# Shaping a nanobody against a Comamonas DNA-binding protein

The starting design is a 113-residue nanobody aimed at a DNA-binding protein from Comamonas, possibly a single domain of it. Every structure and binding effect here is a computed prediction, with no experiment behind it.

Target: MIEEKVEVKISKQDYESFMKSWLTVYQLSQKFPAFSENSIRALIYASKPRLRAKSKNGEEYVPGNGLAHAIRKVGRRVLIDECAFAEWINSQSAS

Starting nanobody: EVQLVESGGGVVQPGGSLRLSCVASRILDSDSIMAWYRQTPGNQRDWLATILDENTPLYADSVKGRFTVSRDNAKNTVYLQMNSLRPEDTALYYCRDEVRNYWGQGTLVTVSS

Backbone model:
């Protein structure tokens, strides 16, 4: 039975590195003003394959938008890798 | 703009306990990450604990097992429960909004030997 959360040992350097690299939706929207918090949340939702339809041929899925590797959940907190997000933007801007 | 006000500091004997509070001027939401730091004279502020959400605390090695960070979103308050206090815990204690980079003015804790 798990009564308490597992506590993770974190050095000061590891904490500082973590907080530099992983941004909340709010922080990301401040660094990339073209993206509102709501639009970032929509991108996060769209990052995973989603069920489109159940048909006589089985289940059909919409593929993710390619952002999934930039997203991490820690507890209930969703964090985004700033560098990976910037790279993802570059991959979209070729159009 | 966020204003943070720490309270609960004071003088305590070694082995004693204190509970620090940090009241925020705006509603703490899912995007708020709140942390506690302390500072002794001549040193930089030293990270102690962070509360990522109600159930996800992070602790520095120096305070793990003795300090507990928590948050009460209904009261816009973050707490630091400090147990087994030692003279070396004497410092000015700050809370910080890690997302918006706001600091409180600090509350003094003195652990007398």
């Amino acid at each position: 039975m798990i009564e308490e959360k597992v506590e993770v040992k974190i050095s000061k350097q590891d904490y500082e590195s973590f907080m530099k690299s992983w941004l909340t939706v709010y922080q990301l929207s401040q660094k990339f003003p073209a993206f509102s918090e709501n639009s970032i949340r929509a991108l996060i939702y769209a990052s995973k394959p989603r069920l489109r339809a159940k048909s006589k041929n089985g289940e059909e899925y919409v593929p993710g938008n390619g952002l999934a590797h930039a997203i991490r959940k820690v507890g209930r907190r969703v964090l985004i890798d700033e560098c990976a997000f910037a790279e993802w933007i570059n991959s979209q801007s070729a159009s | 703009e966020v204003q943070l006000v720490e309270s609960g500091g004071g003088v305590v004997q070694p082995g004693g306990s204190l509970r620090l509070s940090c009241v925020a001027s705006r509603i703490l939401d899912s995007d708020s990450i709140m942390a506690w730091y302390r500072q002794t004279p001549g040193n930089q502020r030293d990270w102690l604990a962070t509360i990522l959400d109600e159930n996800t605390p992070l602790y520095a090695d120096s305070v793990k097992g003795r300090f507990t960070v928590s948050r009460d979103n209904a009261k816009n308050t973050v707490y630091l429960q400090m147990n087994s206090l030692r003279p070396e815990d004497t410092a000015l204690y700050y809370c910080r909004d890690e997302v918006r980079n706001y600091w409180g003015q600090g509350t003094l804790v003195t652990v007398s030997s």

Residues are numbered sequentially along each chain, not by an antibody scheme. The nanobody's CDR1 sits by target Arg77, while CDR2 reaches target Glu7, Tyr15 and Val74. CDR3 rests against the target's helical Met19, Tyr26 and Gln27, and framework residues Asp46 and Trp47 meet target Lys12 and Tyr15, respectively. Each round mutates the running best, and all mutations are in the nanobody.

## Round 1: Ser30His and Asn55Gly

Problem: What happens with Ser30His in CDR1 and Asn55Gly in CDR2?

Solution: The pair is predicted to be severely damaging. Ser30 makes a backbone hydrogen bond to target Arg77, and Asn55 only grazes target Lys5. The variant has no reliable pose, so the cause stays unclear.

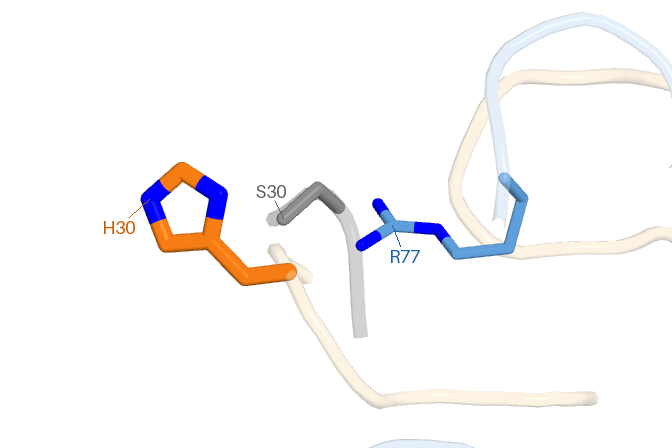
Ser30His beside target Arg77, with the old side chain gray, the new one orange and target residues blue. Each close-up shows one of several predicted models, with close polar atoms joined by dashes; only those that persist from model to model count as bonds in the text.

## Round 2: Tyr59Phe and Arg100Met

Problem: How do Tyr59Phe in CDR2 and Arg100Met in CDR3 fare?

Solution: This is a poorer predicted binder. Tyr59 lies against target Glu7, and Arg100 against target Tyr26. Losing a hydroxyl or a positive charge could matter, but the new pose is too uncertain to tell.

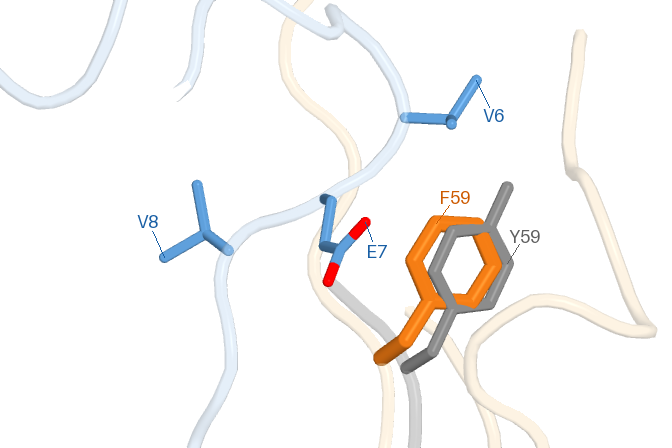
Tyr59Phe with target Val6, Glu7 and Val8.

## Round 3: Asn55Leu and Arg100Tyr

Problem: Does the target suit Asn55Leu in CDR2 alongside Arg100Tyr in CDR3?

Solution: Together they are predicted to impair binding. Leucine puts a hydrophobic group near target Lys5, and tyrosine replaces the arginine resting on target Tyr26. Neither can be placed with confidence.

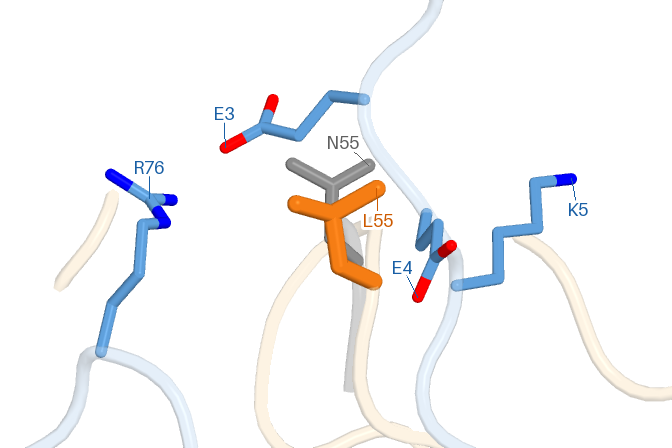
Asn55Leu with target Glu3, Glu4, Lys5 and Arg76.

## Round 4: Leu58Ile and Arg100Tyr

Problem: What if Arg100Tyr comes with Leu58Ile in CDR2?

Solution: The predicted effect is negative. Leu58 nestles against target Ile10 and Tyr15, where isoleucine would branch closer to the backbone. Arg100's contact with target Tyr26 is also at stake, but no dependable pose separates the two effects.

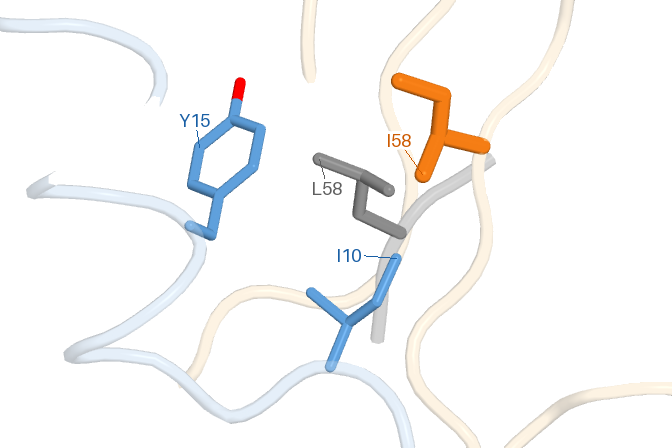
Leu58Ile with target Ile10 and Tyr15.

## Round 5: Ile33Phe

Problem: What does an aromatic ring do in CDR1, through Ile33Phe?

Solution: It makes a poorer predicted binder. Ile33 sits against target Met19 and Arg77. A rigid ring may fit badly there, though the variant's pose is unresolved. The starting design remains the running best.

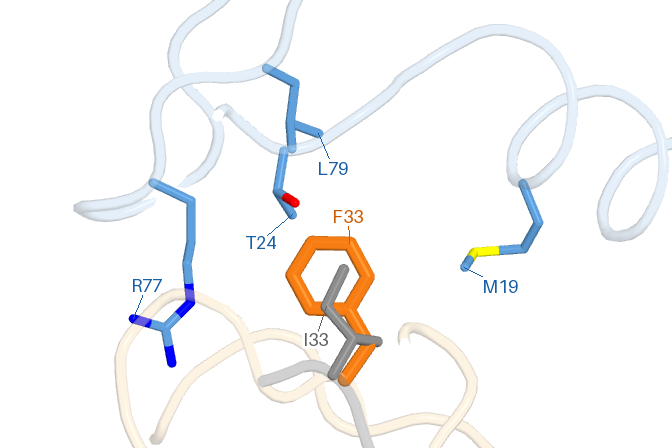
Ile33Phe with target Met19, Thr24, Arg77 and Leu79.

## Round 6: Ser30Trp and Thr56Val

Problem: What comes of Ser30Trp in CDR1 plus Thr56Val in CDR2?

Solution: The pair is predicted to improve binding and becomes the running best. Trp30 keeps the backbone hydrogen bond to target Arg77. Thr56 only brushes target Val74 and Gly75, whereas Val56, with a methyl replacing the hydroxyl, packs against Val74. Nanobody Asp53 gains contact with target Gly75, while Asp61 leaves target Lys9. The hydrophobic match plausibly helps, but neither mutation is isolated here.

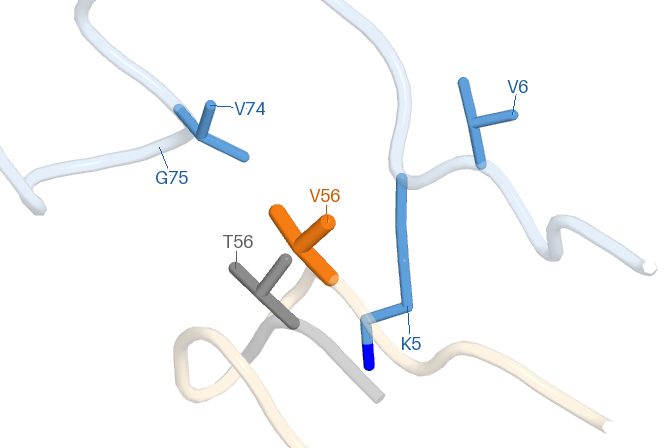
Thr56Val with target Lys5, Val6, Val74 and Gly75.

## Round 7: Trp30Ser and Pro57Met

Problem: How does the reversal Trp30Ser combine with Pro57Met in CDR2?

Solution: The result is a better predicted binder, and both mutations carry forward. Position 30 retains its backbone bond to target Arg77. Pro57 hardly reaches the target, but Met57 packs against target Lys5 and Glu7 and forms backbone hydrogen bonds with target Val6 and Val8.

Nanobody Asn55 also bonds to target Glu3 and the Val6 backbone, and Asp61 regains target Lys9. Proline lacks a backbone NH, so replacing it probably lets CDR2 pair with the target's strand.

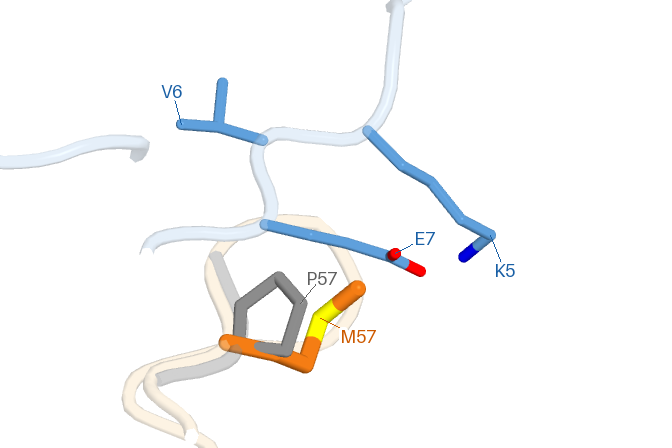
Pro57Met with target Lys5, Val6 and Glu7.

## Round 8: Leu58Ile and Arg100Thr

Problem: In this background, what follows from Leu58Ile in CDR2 and Arg100Thr in CDR3?

Solution: They are predicted to impair binding sharply. Leu58's contacts with target Val8 and Tyr15 give way to Ile58 touching target Ile10. The short Thr100 fails to hold target Tyr26, and nanobody Leu52 loses target Phe18. Weaker packing at either site could be responsible.

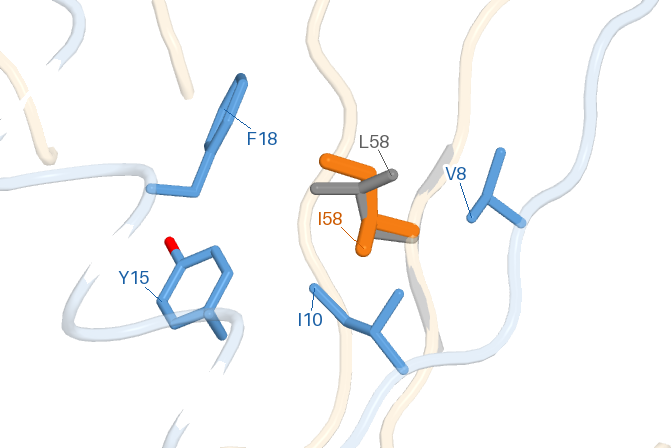
Leu58Ile with target Val8, Ile10, Tyr15 and Phe18.

## Round 9: Ser30Trp

Problem: What does Ser30Trp do by itself in CDR1?

Solution: It is predicted to be advantageous and joins the running best. Position 30 loses its backbone bond to target Arg77 and makes no lasting contact, so the benefit looks indirect. Nanobody Asp31 trades its salt bridge with target Arg41 for one with Arg77 and escapes the like charge of target Glu37, although Ile33 loses target Met19.

Since tryptophan beats serine here, the gain in round 7 most likely comes from Pro57Met.

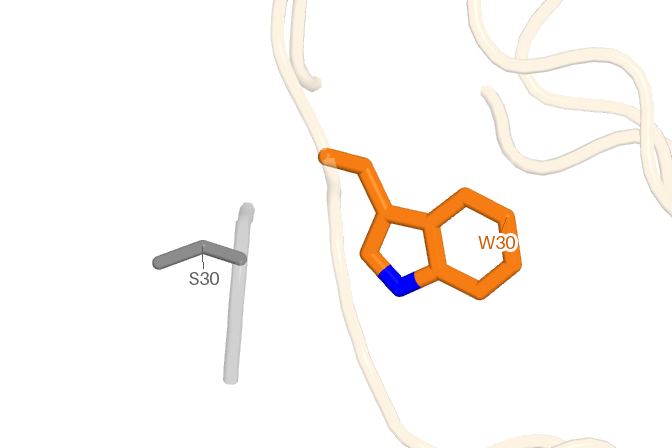
Ser30Trp, with the old binder laid onto the new pose and no target residue close enough to draw.

## Round 10: Thr50Leu

Problem: How does the more hydrophobic Thr50Leu fare in CDR2?

Solution: The predicted effect is strongly negative. Thr50 both packs against and hydrogen-bonds to target Tyr15, while leucine can only pack. Nanobody Leu58 also loses Tyr15, and Trp47 loses target Lys12. This suggests that a small side chain with a hydroxyl suits the spot.

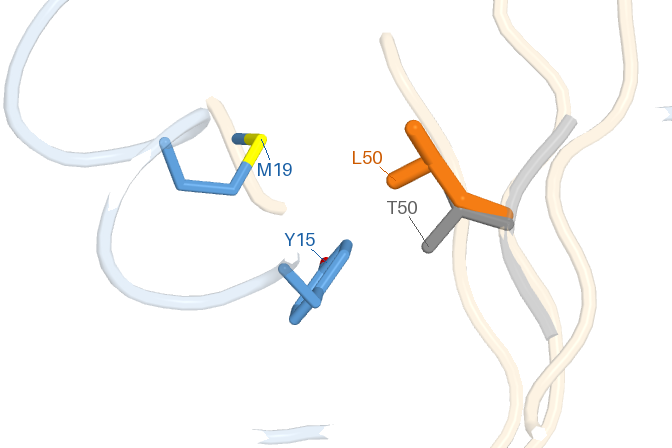
Thr50Leu with target Tyr15 and Met19.

## Round 11: Ile33Leu and Glu98Arg

Problem: What about Ile33Leu in CDR1 with the charge reversal Glu98Arg in CDR3?

Solution: This is a much poorer predicted binder. Leu33 keeps target Arg77 and adds target Met19 and Thr24. Arg98 still touches Met19 but lacks Glu98's hydrogen bonds to target Tyr15 and Gln27, and nanobody Val99 loses Gln27 too. The lost bonds may outweigh the added packing, though the mutations are not tested separately.

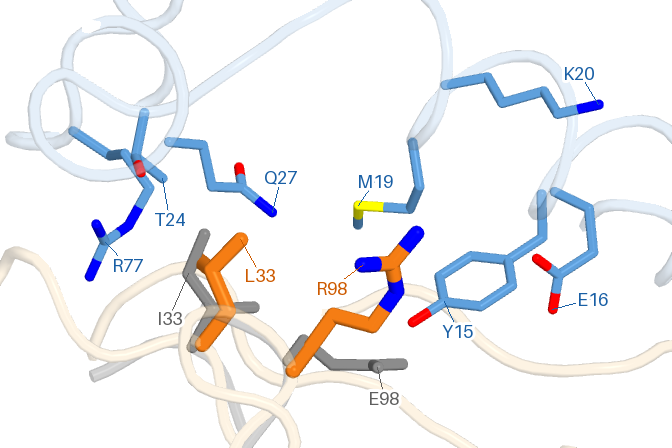
Glu98Arg and Ile33Leu with target residues including Tyr15, Met19, Thr24, Gln27 and Arg77.

## Round 12: Ala35Val and Tyr59Asp

Problem: What is the effect of Ala35Val in CDR1 and Tyr59Asp in CDR2?

Solution: The combination is predicted to be damaging. Position 35 only skims target Tyr15 either way. Asp59 keeps the backbone bonds to target Val8 and Ile10, but replaces Tyr59's packing on target Glu7 with a like charge. Nanobody Asp31 also loses its salt bridge to target Arg77. Repulsion is a plausible contributor.

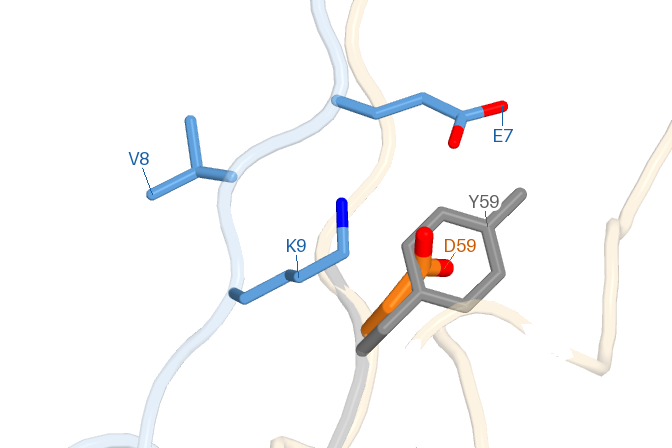
Tyr59Asp with target Glu7, Val8 and Lys9.

## Round 13: Asp31Tyr

Problem: What happens when Asp31Tyr swaps an acid for a ring in CDR1?

Solution: Binding is predicted to be greatly impaired. Asp31 forms salt bridges with target Arg76 and Arg77, whereas Tyr31 offers only a backbone hydrogen bond to Arg77. Nanobody Ile33 regains target Met19, but that apparently cannot replace the charge pairing.

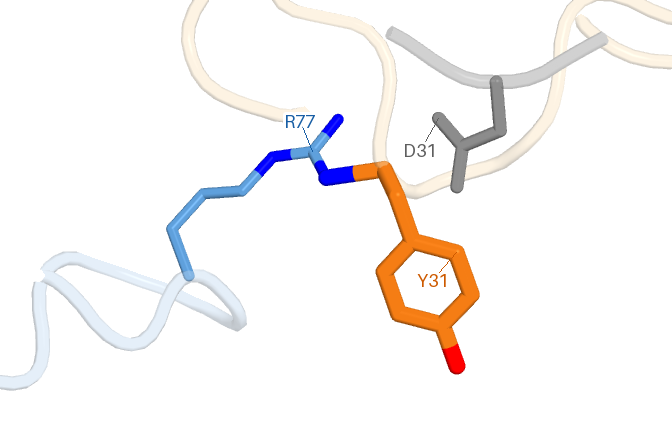
Asp31Tyr near target Arg77, with the old binder laid onto the new pose.

## Round 14: Ile33Arg and Thr50Ser

Problem: How do Ile33Arg in CDR1 and Thr50Ser in CDR2 perform?

Solution: They give a far poorer predicted binder. Arginine brings a positive charge where Ile33 touches target Arg77. Serine keeps Thr50's hydroxyl but drops a methyl beside target Tyr15. Either could hurt, and no trustworthy pose emerges to decide.

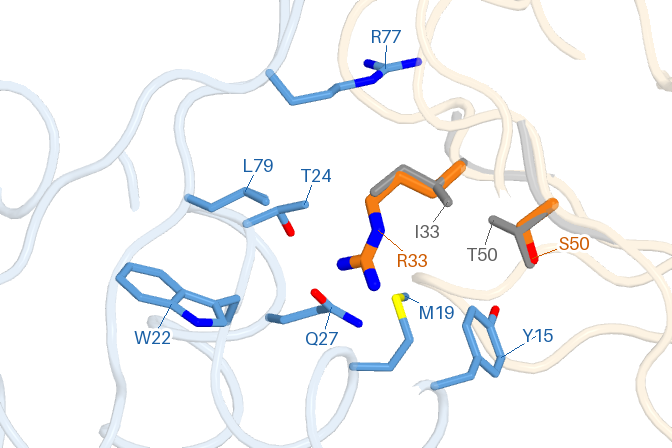
Ile33Arg and Thr50Ser laid onto the earlier design's pose, with target residues including Tyr15, Met19 and Arg77.

## Round 15: Val56Thr and Glu98Met

Problem: Where do Val56Thr in CDR2 and Glu98Met in CDR3 lead?

Solution: The predicted effect is large and negative. Val56 by now only grazes target Val6, Val74 and Gly75. Methionine lacks the carboxylate with which Glu98 bonds to target Tyr15, making it the likelier cause, but the pose is too doubtful to confirm this.

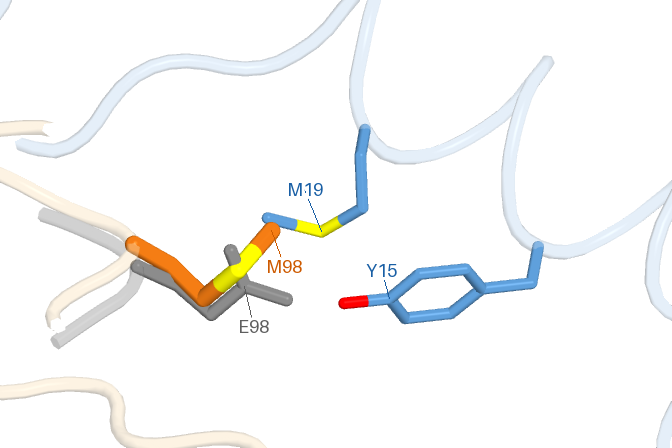
Glu98Met with target Tyr15 and Met19.

## Round 16: Leu52Phe and Leu58Lys

Problem: What do two CDR2 mutations, Leu52Phe and Leu58Lys, do together?

Solution: They are predicted to be tolerated, with about equal binding, so the running best stays. Phe52 keeps target Phe18, Val74 and the backbone bond to Arg77, but trades packing on Arg77 for Met19. Lys58 retains target Phe18 while losing Val8 and Tyr15. Gains and losses may cancel, as nanobody Asp61 adds a backbone bond to target Ile10 and Met57 loses packing.

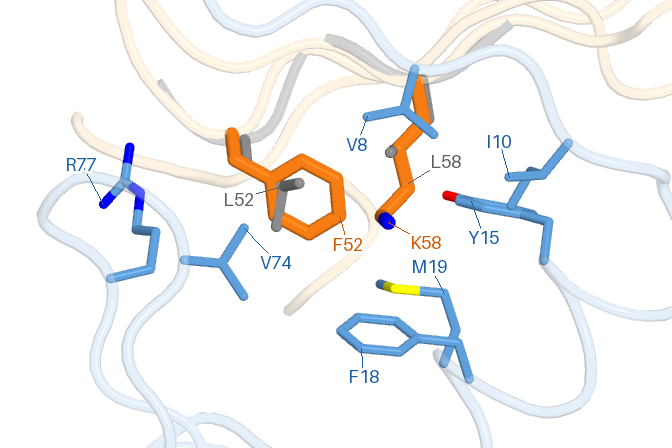
Leu52Phe and Leu58Lys with target Val8, Ile10, Tyr15, Phe18, Met19, Val74 and Arg77.

## What the target wants

The overall best comes from round 9 and carries Ser30Trp, Thr56Val and Pro57Met. It is a far better predicted binder than the start, with a confidently modelled interface.

Final nanobody: EVQLVESGGGVVQPGGSLRLSCVASRILDWDSIMAWYRQTPGNQRDWLATILDENVMLYADSVKGRFTVSRDNAKNTVYLQMNSLRPEDTALYYCRDEVRNYWGQGTLVTVSS

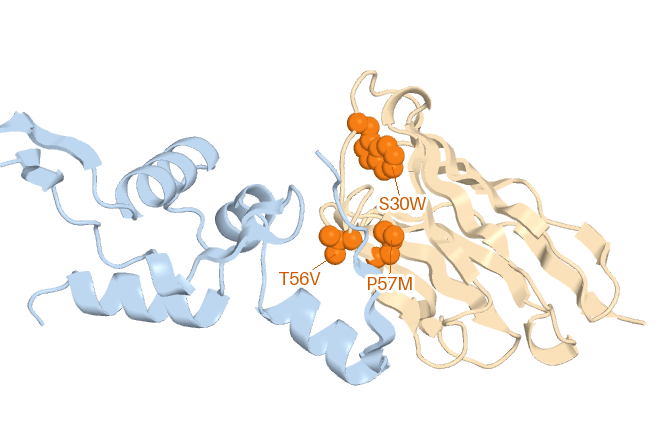
The final complex, with the target pale blue, the binder pale orange and side chains that differ from the start as orange spheres.

The predictions favor a CDR2 that pairs backbones with the target's strand from Val6 to Ile10, using nanobody positions 55, 57 and 59, with methionine rather than proline at 57. They also favor an acid at 31 facing target Arg76 and Arg77, apparently helped by Trp30, and small, polar Thr50 beside target Tyr15.

Evidence from paired mutations is less direct. It supports keeping Glu98 as a second hydrogen-bond partner for target Tyr15, Tyr59 against target Glu7, and long Arg100 against target Tyr26. Leucines at 52 and 58 cover target Phe18, though one joint replacement is tolerated.

The predictions argue against removing the charge at 31, putting leucine at 50 or placing a ring at 33. More tentatively, they discourage isoleucine at 58 and like charges beside target Glu7 or Arg77.